# Fitting a minibinder to a BCE-2095-like domain

A phenylalanine amid the glutamates of a helix marks this site on the BCE-2095-like N-terminal domain-containing protein from Candidatus Omnitrophota.

Target sequence: MENKKEEITFYEELIKDNPDFIQALIVLAELYTHNGLYEKGLKIDKRLSEIKPYDPIVHYNLACSFSLTGNLDDSLRALKKAVLLGYGDFEYILEDEDLSNLRRTDDFKTLFSKLERVR

Starting binder: PRIFYVKNIKDPTEKKLFEILDALFKGYRDGKDKEALVRLYEENEELFKENPPYRQAYKLLKRLIERLLAQ

Computed backbone of the complex, before any changes:
């Protein structure tokens, strides 16, 4: 925890100077999420989705951040976008603890049953 | 977010830069081999200077390492 706080501070300084430094944003989002700072992680994932709008992994992680923060309609929308863009590990969608809140919704269950039939 | 894909850096130069940046930060934090730390940042100064976002990261690390050495 203490080593992670210093690392968070270092990467926060990097993005102050270079707000579009993608690799620093990715690491900072990981650090925030691993340390339970889910709203801060969500803010970074939203920014990454603006910088890299066609990257399926960016939208997958955005869906995770929305799920962790209780924004379940937005979570589902981001997950749909990730799948549309080529994200295909459907088994991990069922296993990822970050998506547990989303998976409990009826809307997710409906979407996922349709995805299994097509893919 | 729980990222199941570890840092997918496709450009080999950027991958090397990020790996060195990470090693420099961890060596700074550890503080156990200050001479190796100094060698690592001196050996890579030009590579960082040529790549703008990594240039700023290097400057920050250099200040942190200099503070560590002054103790």

That residue, target F10, initially meets binder L21 and F25 in helix 1 and L60 and L61 in helix 3. All structures and binding effects here are computed predictions, untested by experiment.

## Mutant 1

How does F4Y + Y5M + Y54M compare with the start?

Result: It is inferior by the score. In the binder's N-terminal loop, Y4 gains contact with target E30, but M5 loses the old tyrosine's packing against target I57. M54 still meets target F21.

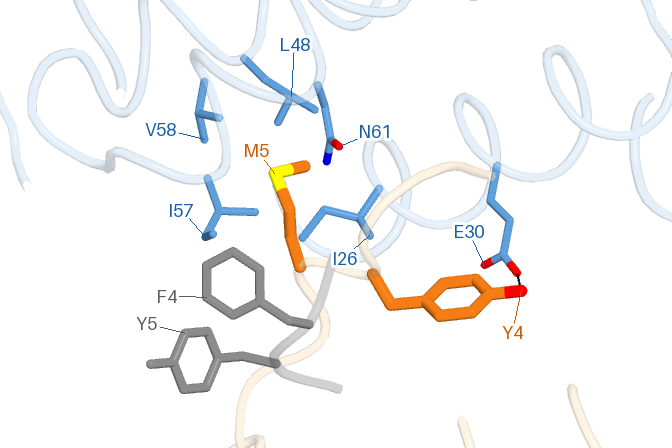
Y5M + F4Y overlaid near target I26, E30 and I57, with old side chains gray, new ones orange and target residues blue. Here and below, any dashes link polar atoms that lie close in one sampled model; the discussion ignores those that don't recur across predictions.

## Mutant 2

What does I9M + Q56R do?

Result: The score rates it inferior. M9 keeps the loop's contact with target Q23, and R56 in helix 3 adds a salt bridge to target D17, so the contacts leave the decline unexplained.

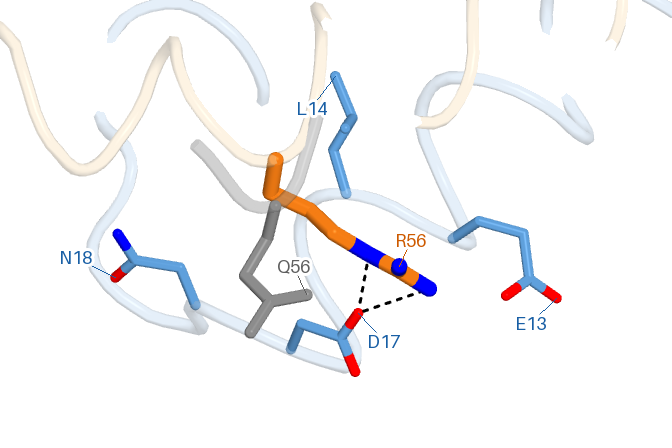
Q56R near target D17 and N18.

## Mutant 3

How does Y5L + P53F fare?

Result: It roughly ties with the start. L5 reaches target I26 and V58 as well as I57, while F53 spreads over target N18, D20 and F21. Broader loop packing brings no net gain.

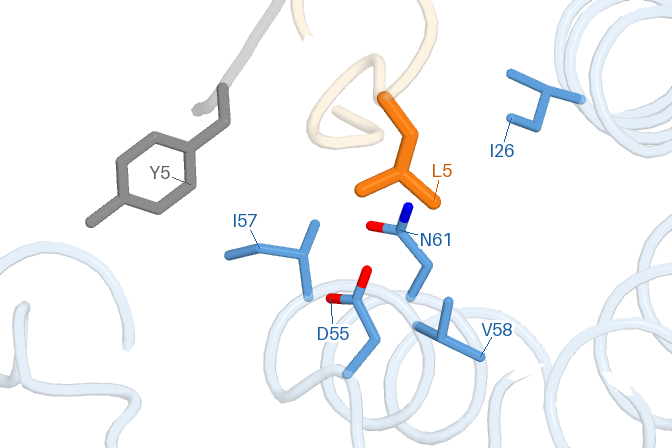
Y5L overlaid near target I26, I57 and V58.

## Mutant 4

What about F4Y + Y5L?

Result: This pair is superior by the score and becomes the best design so far. Where F4 had no stable partner, Y4 hydrogen-bonds to target E30 and rests against H34. L5 touches target I26 in addition to I57. An added hydroxyl and an aliphatic side chain plausibly suit these polar and nonpolar patches, respectively, though neither edit is tested alone.

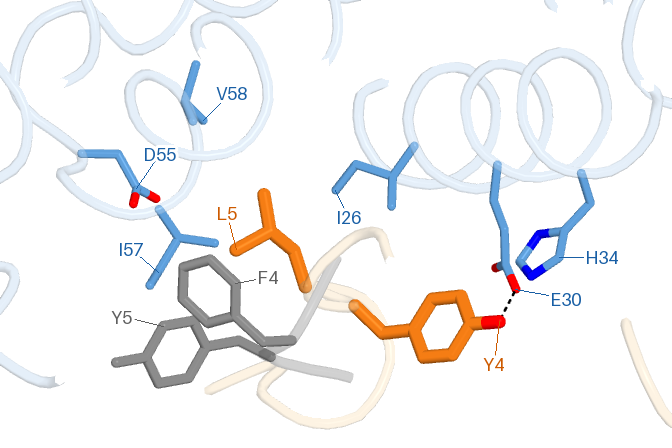
F4Y + Y5L overlaid near target I26, E30, H34 and I57.

## Mutant 5

With that pair carried forward, how does P1R + I3E + L64W do?

Result: It scores as inferior. The binder shifts, R1 forms a salt bridge with target D45, and W64 extends beyond target F10 to E6 and T9. E3 gives up isoleucine's packing against target I57, Y60, Y87 and Y92, a patch probably ill suited to a charge.

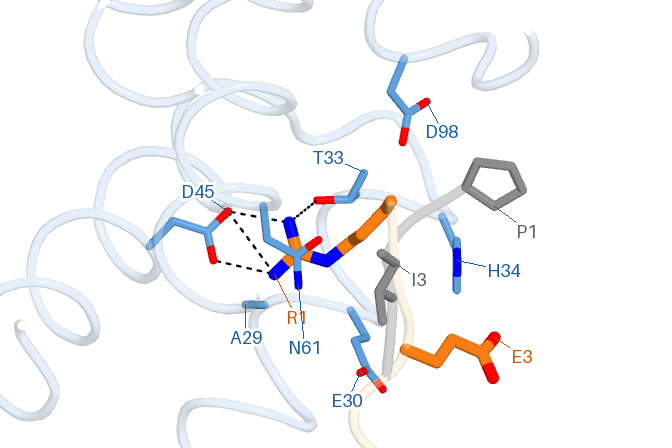
P1R + I3E near target E30, T33 and D45.

## Mutant 6

What follows from F25Y + R29G + L64F?

Result: The mutant is far inferior by the score. G29 has no side chain to replace arginine's salt bridge with target E7, and binder positions 25 and 28 lose interactions with target E6. F64 adds contact with target L14. Glycine may also loosen helix 1.

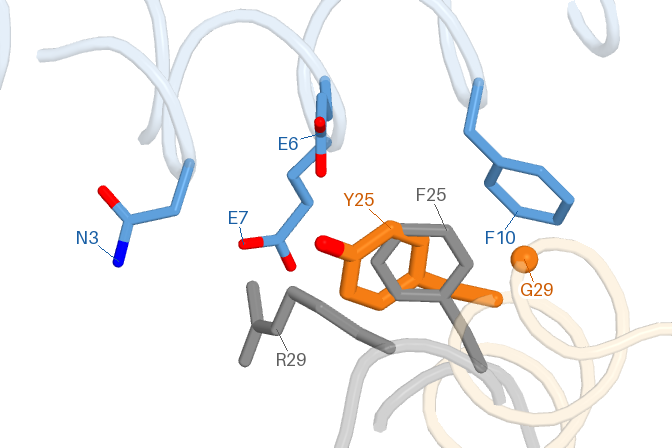
F25Y + R29G near target N3, E6, E7 and F10.

## Mutant 7

Where does P1T + F18R + P53L land?

Result: About level with the best design so far. In a shifted pose, R18 forms a salt bridge with target E30, perhaps offsetting the loss of P1's backbone hydrogen bond to target Y92 and P53's packing against target N18 and F21.

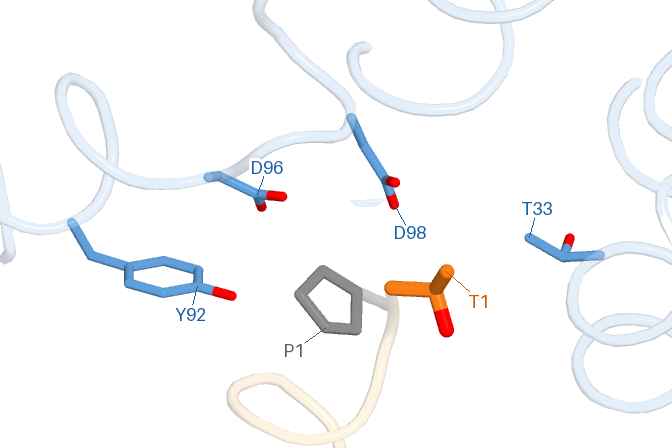
P1T near target Y92, D96 and D98.

## Mutant 8

How does P1I + L5V + I9V compare?

Result: By the score, it is inferior. I1 preserves the backbone bond to target Y92, but V5 only grazes target I26 and I57, as V9 does Q23. Valine may be too short at these loop positions.

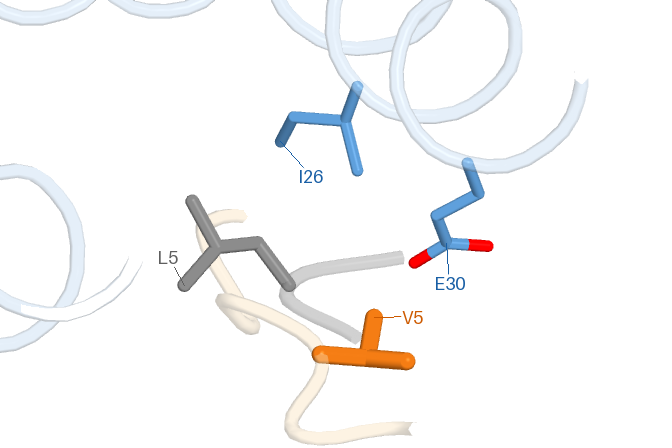
L5V overlaid near target I26 and E30.

## Mutant 9

What happens with I9V + F25M + Y54I?

Result: It is far inferior by the score. The original residues met target Q23, E6/E7/F10 and F21, respectively. With these smaller replacements the binder cannot be placed reliably, so the new contacts are unknown.

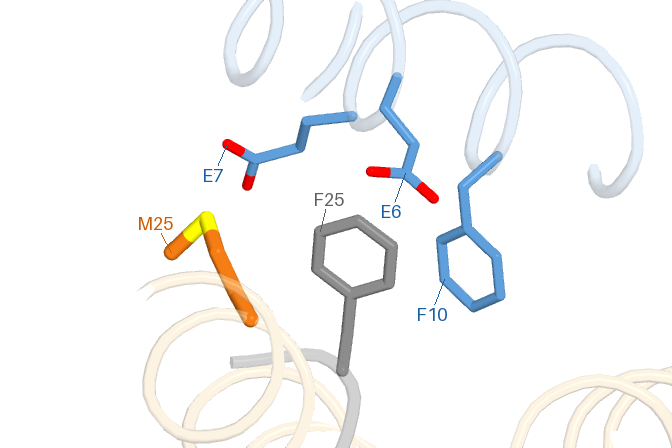
F25M laid onto the earlier pose near target E6, E7 and F10.

## Mutant 10

How does P1M + F25Y perform?

Result: The pair scores as inferior. M1 adds backbone hydrogen bonds to target D96 and D98, and Y25 bonds to the backbone of target E7. Lost packing, including binder L21 against target F10, may outweigh these gains.

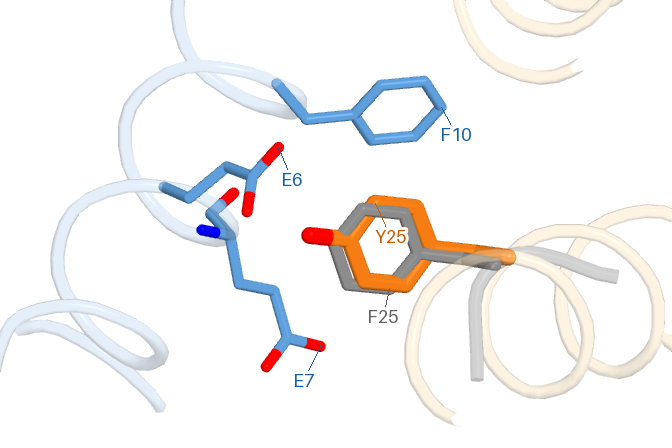
F25Y near target E6, E7 and F10.

## Mutant 11

What comes of Y4K + V6A + L64W?

Result: A design far inferior by the score. Despite its complementary charge, K4 scarcely reaches target E30, tyrosine's former hydrogen-bond partner. A6 largely loses valine's contact with target I26, while W64 keeps target F10 and adds E6.

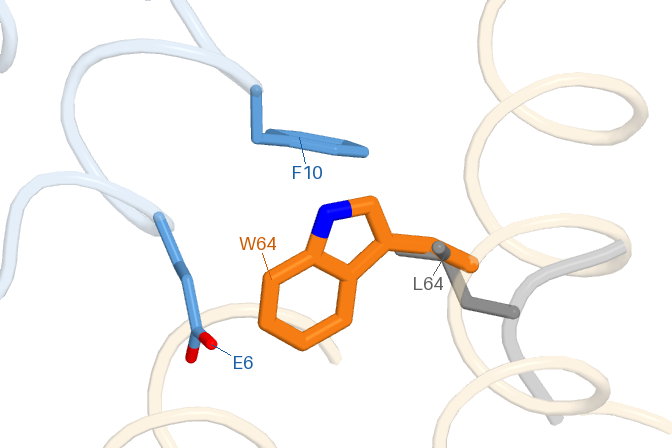
L64W near target E6 and F10.

## Mutant 12

How does P1R + E42R + L60V fare?

Result: The score is essentially unchanged. As the pose shifts, R1 pairs with target D45 but takes over binder R2's contacts with target A29, E30 and T33, suggesting an exchange of roles. V60 retains target F10 and L14, and position 42 in helix 2 still lacks a stable target contact.

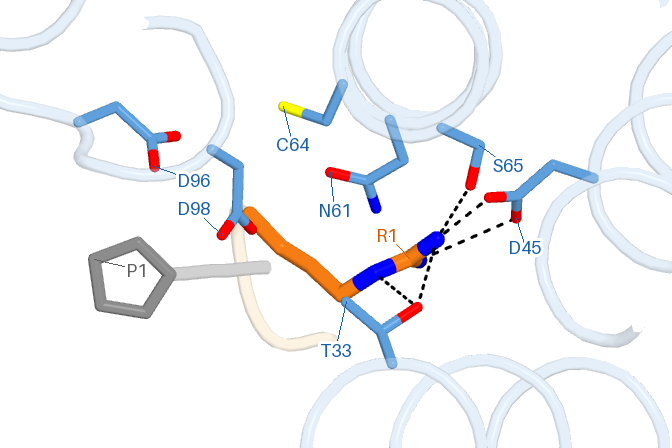
P1R near target T33, D45, N61 and S65.

## Mutant 13

What does F18R + F25L + P53R yield?

Result: The score marks it far inferior, and no dependable pose emerges. Helix 1 loses the rings that met target Q23/V27 and E6/E7/F10. F18R was tolerated in mutant 7, which suggests the other edits, or the combination, are responsible.

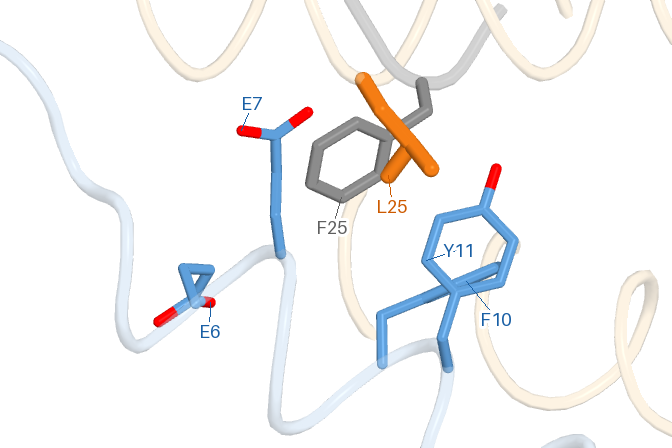
F25L near target E7, F10 and Y11.

## Mutant 14

What about L21I + L60F + L61Q?

Result: This mutant is far inferior by the score, and its placement is uncertain. All three leucines touched target F10, so changing branching, bulk and polarity together may disrupt that nonpolar cluster.

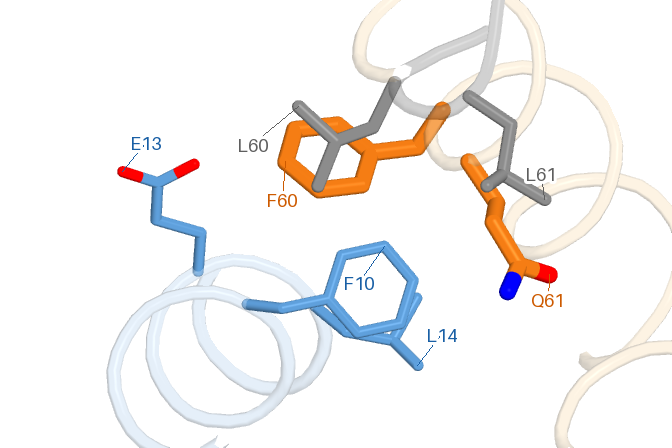
L60F + L61Q near target F10, E13 and L14.

## Mutant 15

How does I3L + F25S compare?

Result: It scores as far inferior. L3 keeps isoleucine's partners, whereas S25 leaves target E6, E7 and F10 for Y11. The missing ring is the likelier cause, although the edits are not separated.

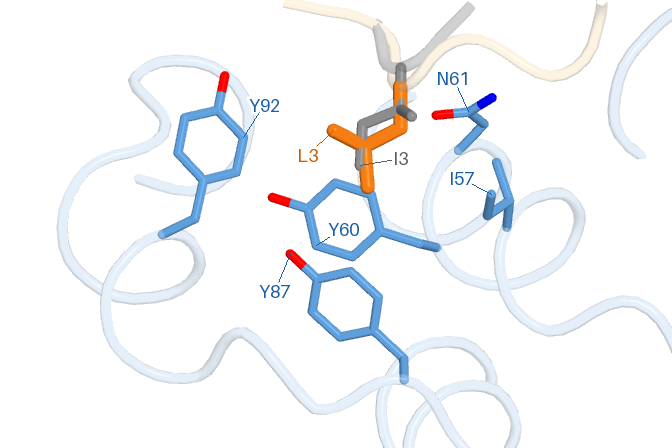
I3L near target I57, Y60, Y87 and Y92.

## Mutant 16

What follows from L5M + Y28F + L60F?

Result: By the score it is far inferior, with no trustworthy pose to explain why. L5 had met target I26 and I57, and L60 target F10 and L14. F28 lacks the hydroxyl that presumably supplied the hydrogen bond to target E6.

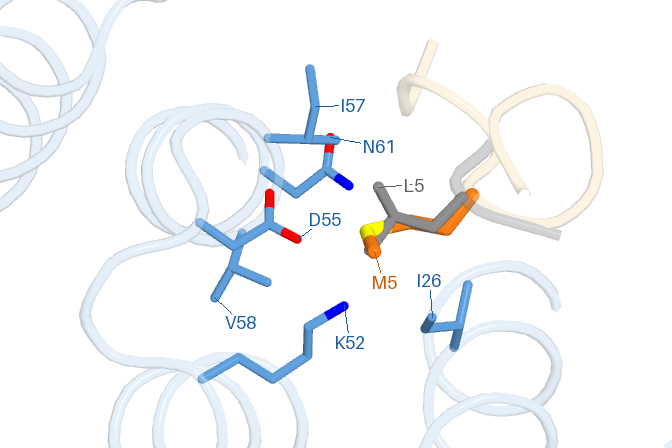
L5M near target I26, I57 and V58.

## Mutant 17

Where does F25Y + R29K + P53N land?

Result: Superior by the score, it becomes the best design so far. Y25 keeps target E7 and F10, K29 trades the salt bridge with target E7 for packing against E6, and N53 releases target N18 and F21. The binder shifts, gaining hydrogen bonds from its V6 backbone to target E30 and from its E14 to target Q23. F25Y also appears in two inferior mutants, so the gain may depend on this combination and its new pose.

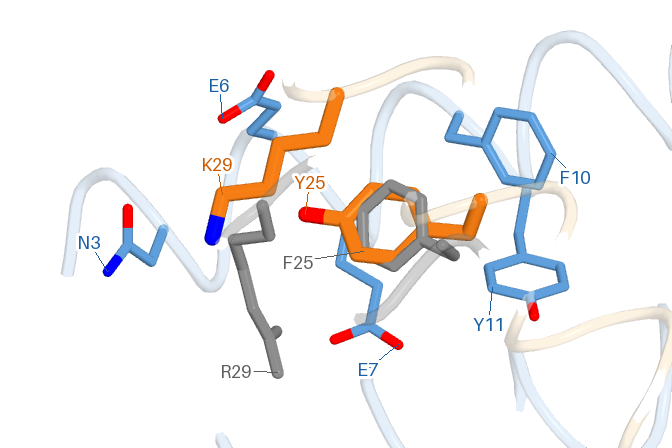
F25Y + R29K near target E6, E7 and F10.

## Mutant 18

With those edits carried forward, how does I3E + L60V do?

Result: The score rates it far inferior. E3 loses the packing against target I57, Y60, Y87 and Y92, plus the backbone bond to N61. The pose changes, moving binder position 60 from target N18 and F21 to F10, E13 and L14. Mutants 5 and 12 point toward I3E as the cause, though they began from a different pose.

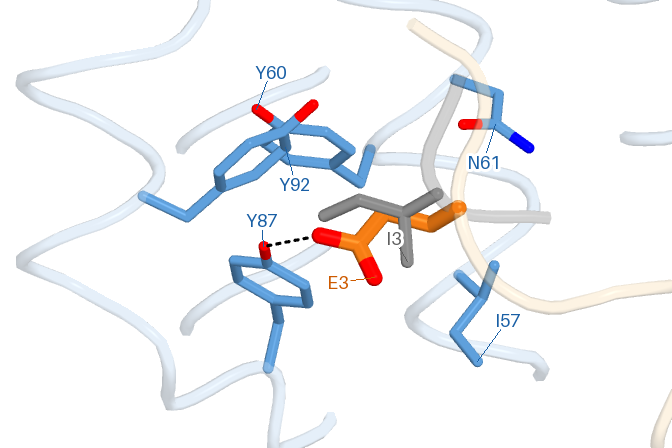
I3E near target I57, Y60, N61, Y87 and Y92.

## Mutant 19

What happens with K29L + L64W?

Result: It is far inferior by the score and cannot be positioned with confidence. L29 removes a positive charge beside target E6, and tryptophan may be too bulky where L64 met target L14.

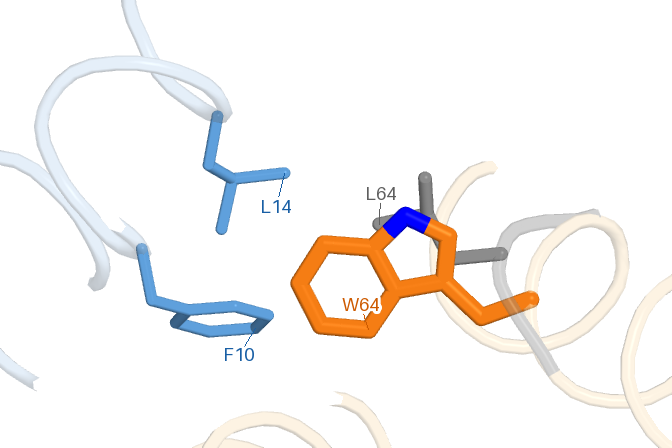
L64W laid onto the earlier pose near target F10 and L14.

## What the target wants

The best design overall is mutant 17, carrying F4Y + Y5L + F25Y + R29K + P53N. It is far superior to the start by the score, with a confidently predicted interface.

Final binder: PRIYLVKNIKDPTEKKLFEILDALYKGYKDGKDKEALVRLYEENEELFKENPNYRQAYKLLKRLIERLLAQ

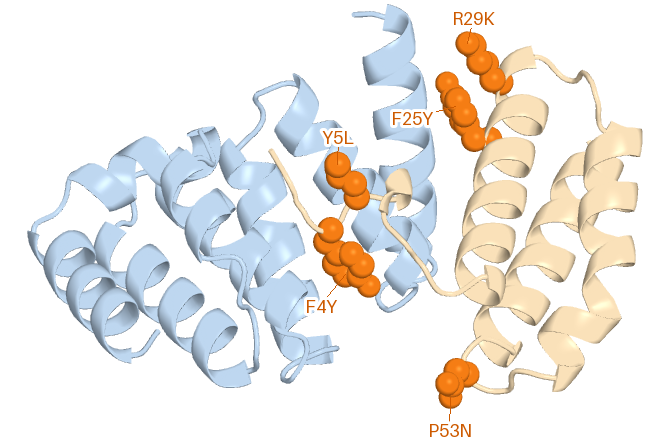
The final complex, with the target pale blue, the binder pale orange and side chains changed from the start as orange spheres.

In the binder's N-terminal loop, the predictions favor isoleucine at 3 against target I57, Y60, Y87 and Y92, followed by tyrosine and leucine. In the final pose, Y4 covers target I26, I57 and V58 and hydrogen-bonds to K52, while binder L5 and V6 meet target E30. Binder R2 pairs with target D45.

In the binder's helices, they favor aromatic residues at 25 and 28 against target F10, and a positive residue at 29 near the target's glutamates. Binder F18 covers target Q23, I26 and V27. Leucines at 21, 60 and 61 gather around target F21, with another at 64 on target L14.

They disfavor glutamate at 3, shortened side chains at 5, 6 and 9, loss of the ring at 25, uncharged residues at 29 and aromatics at 60 or 64. Each of these preferences is inferred from edits made in combination.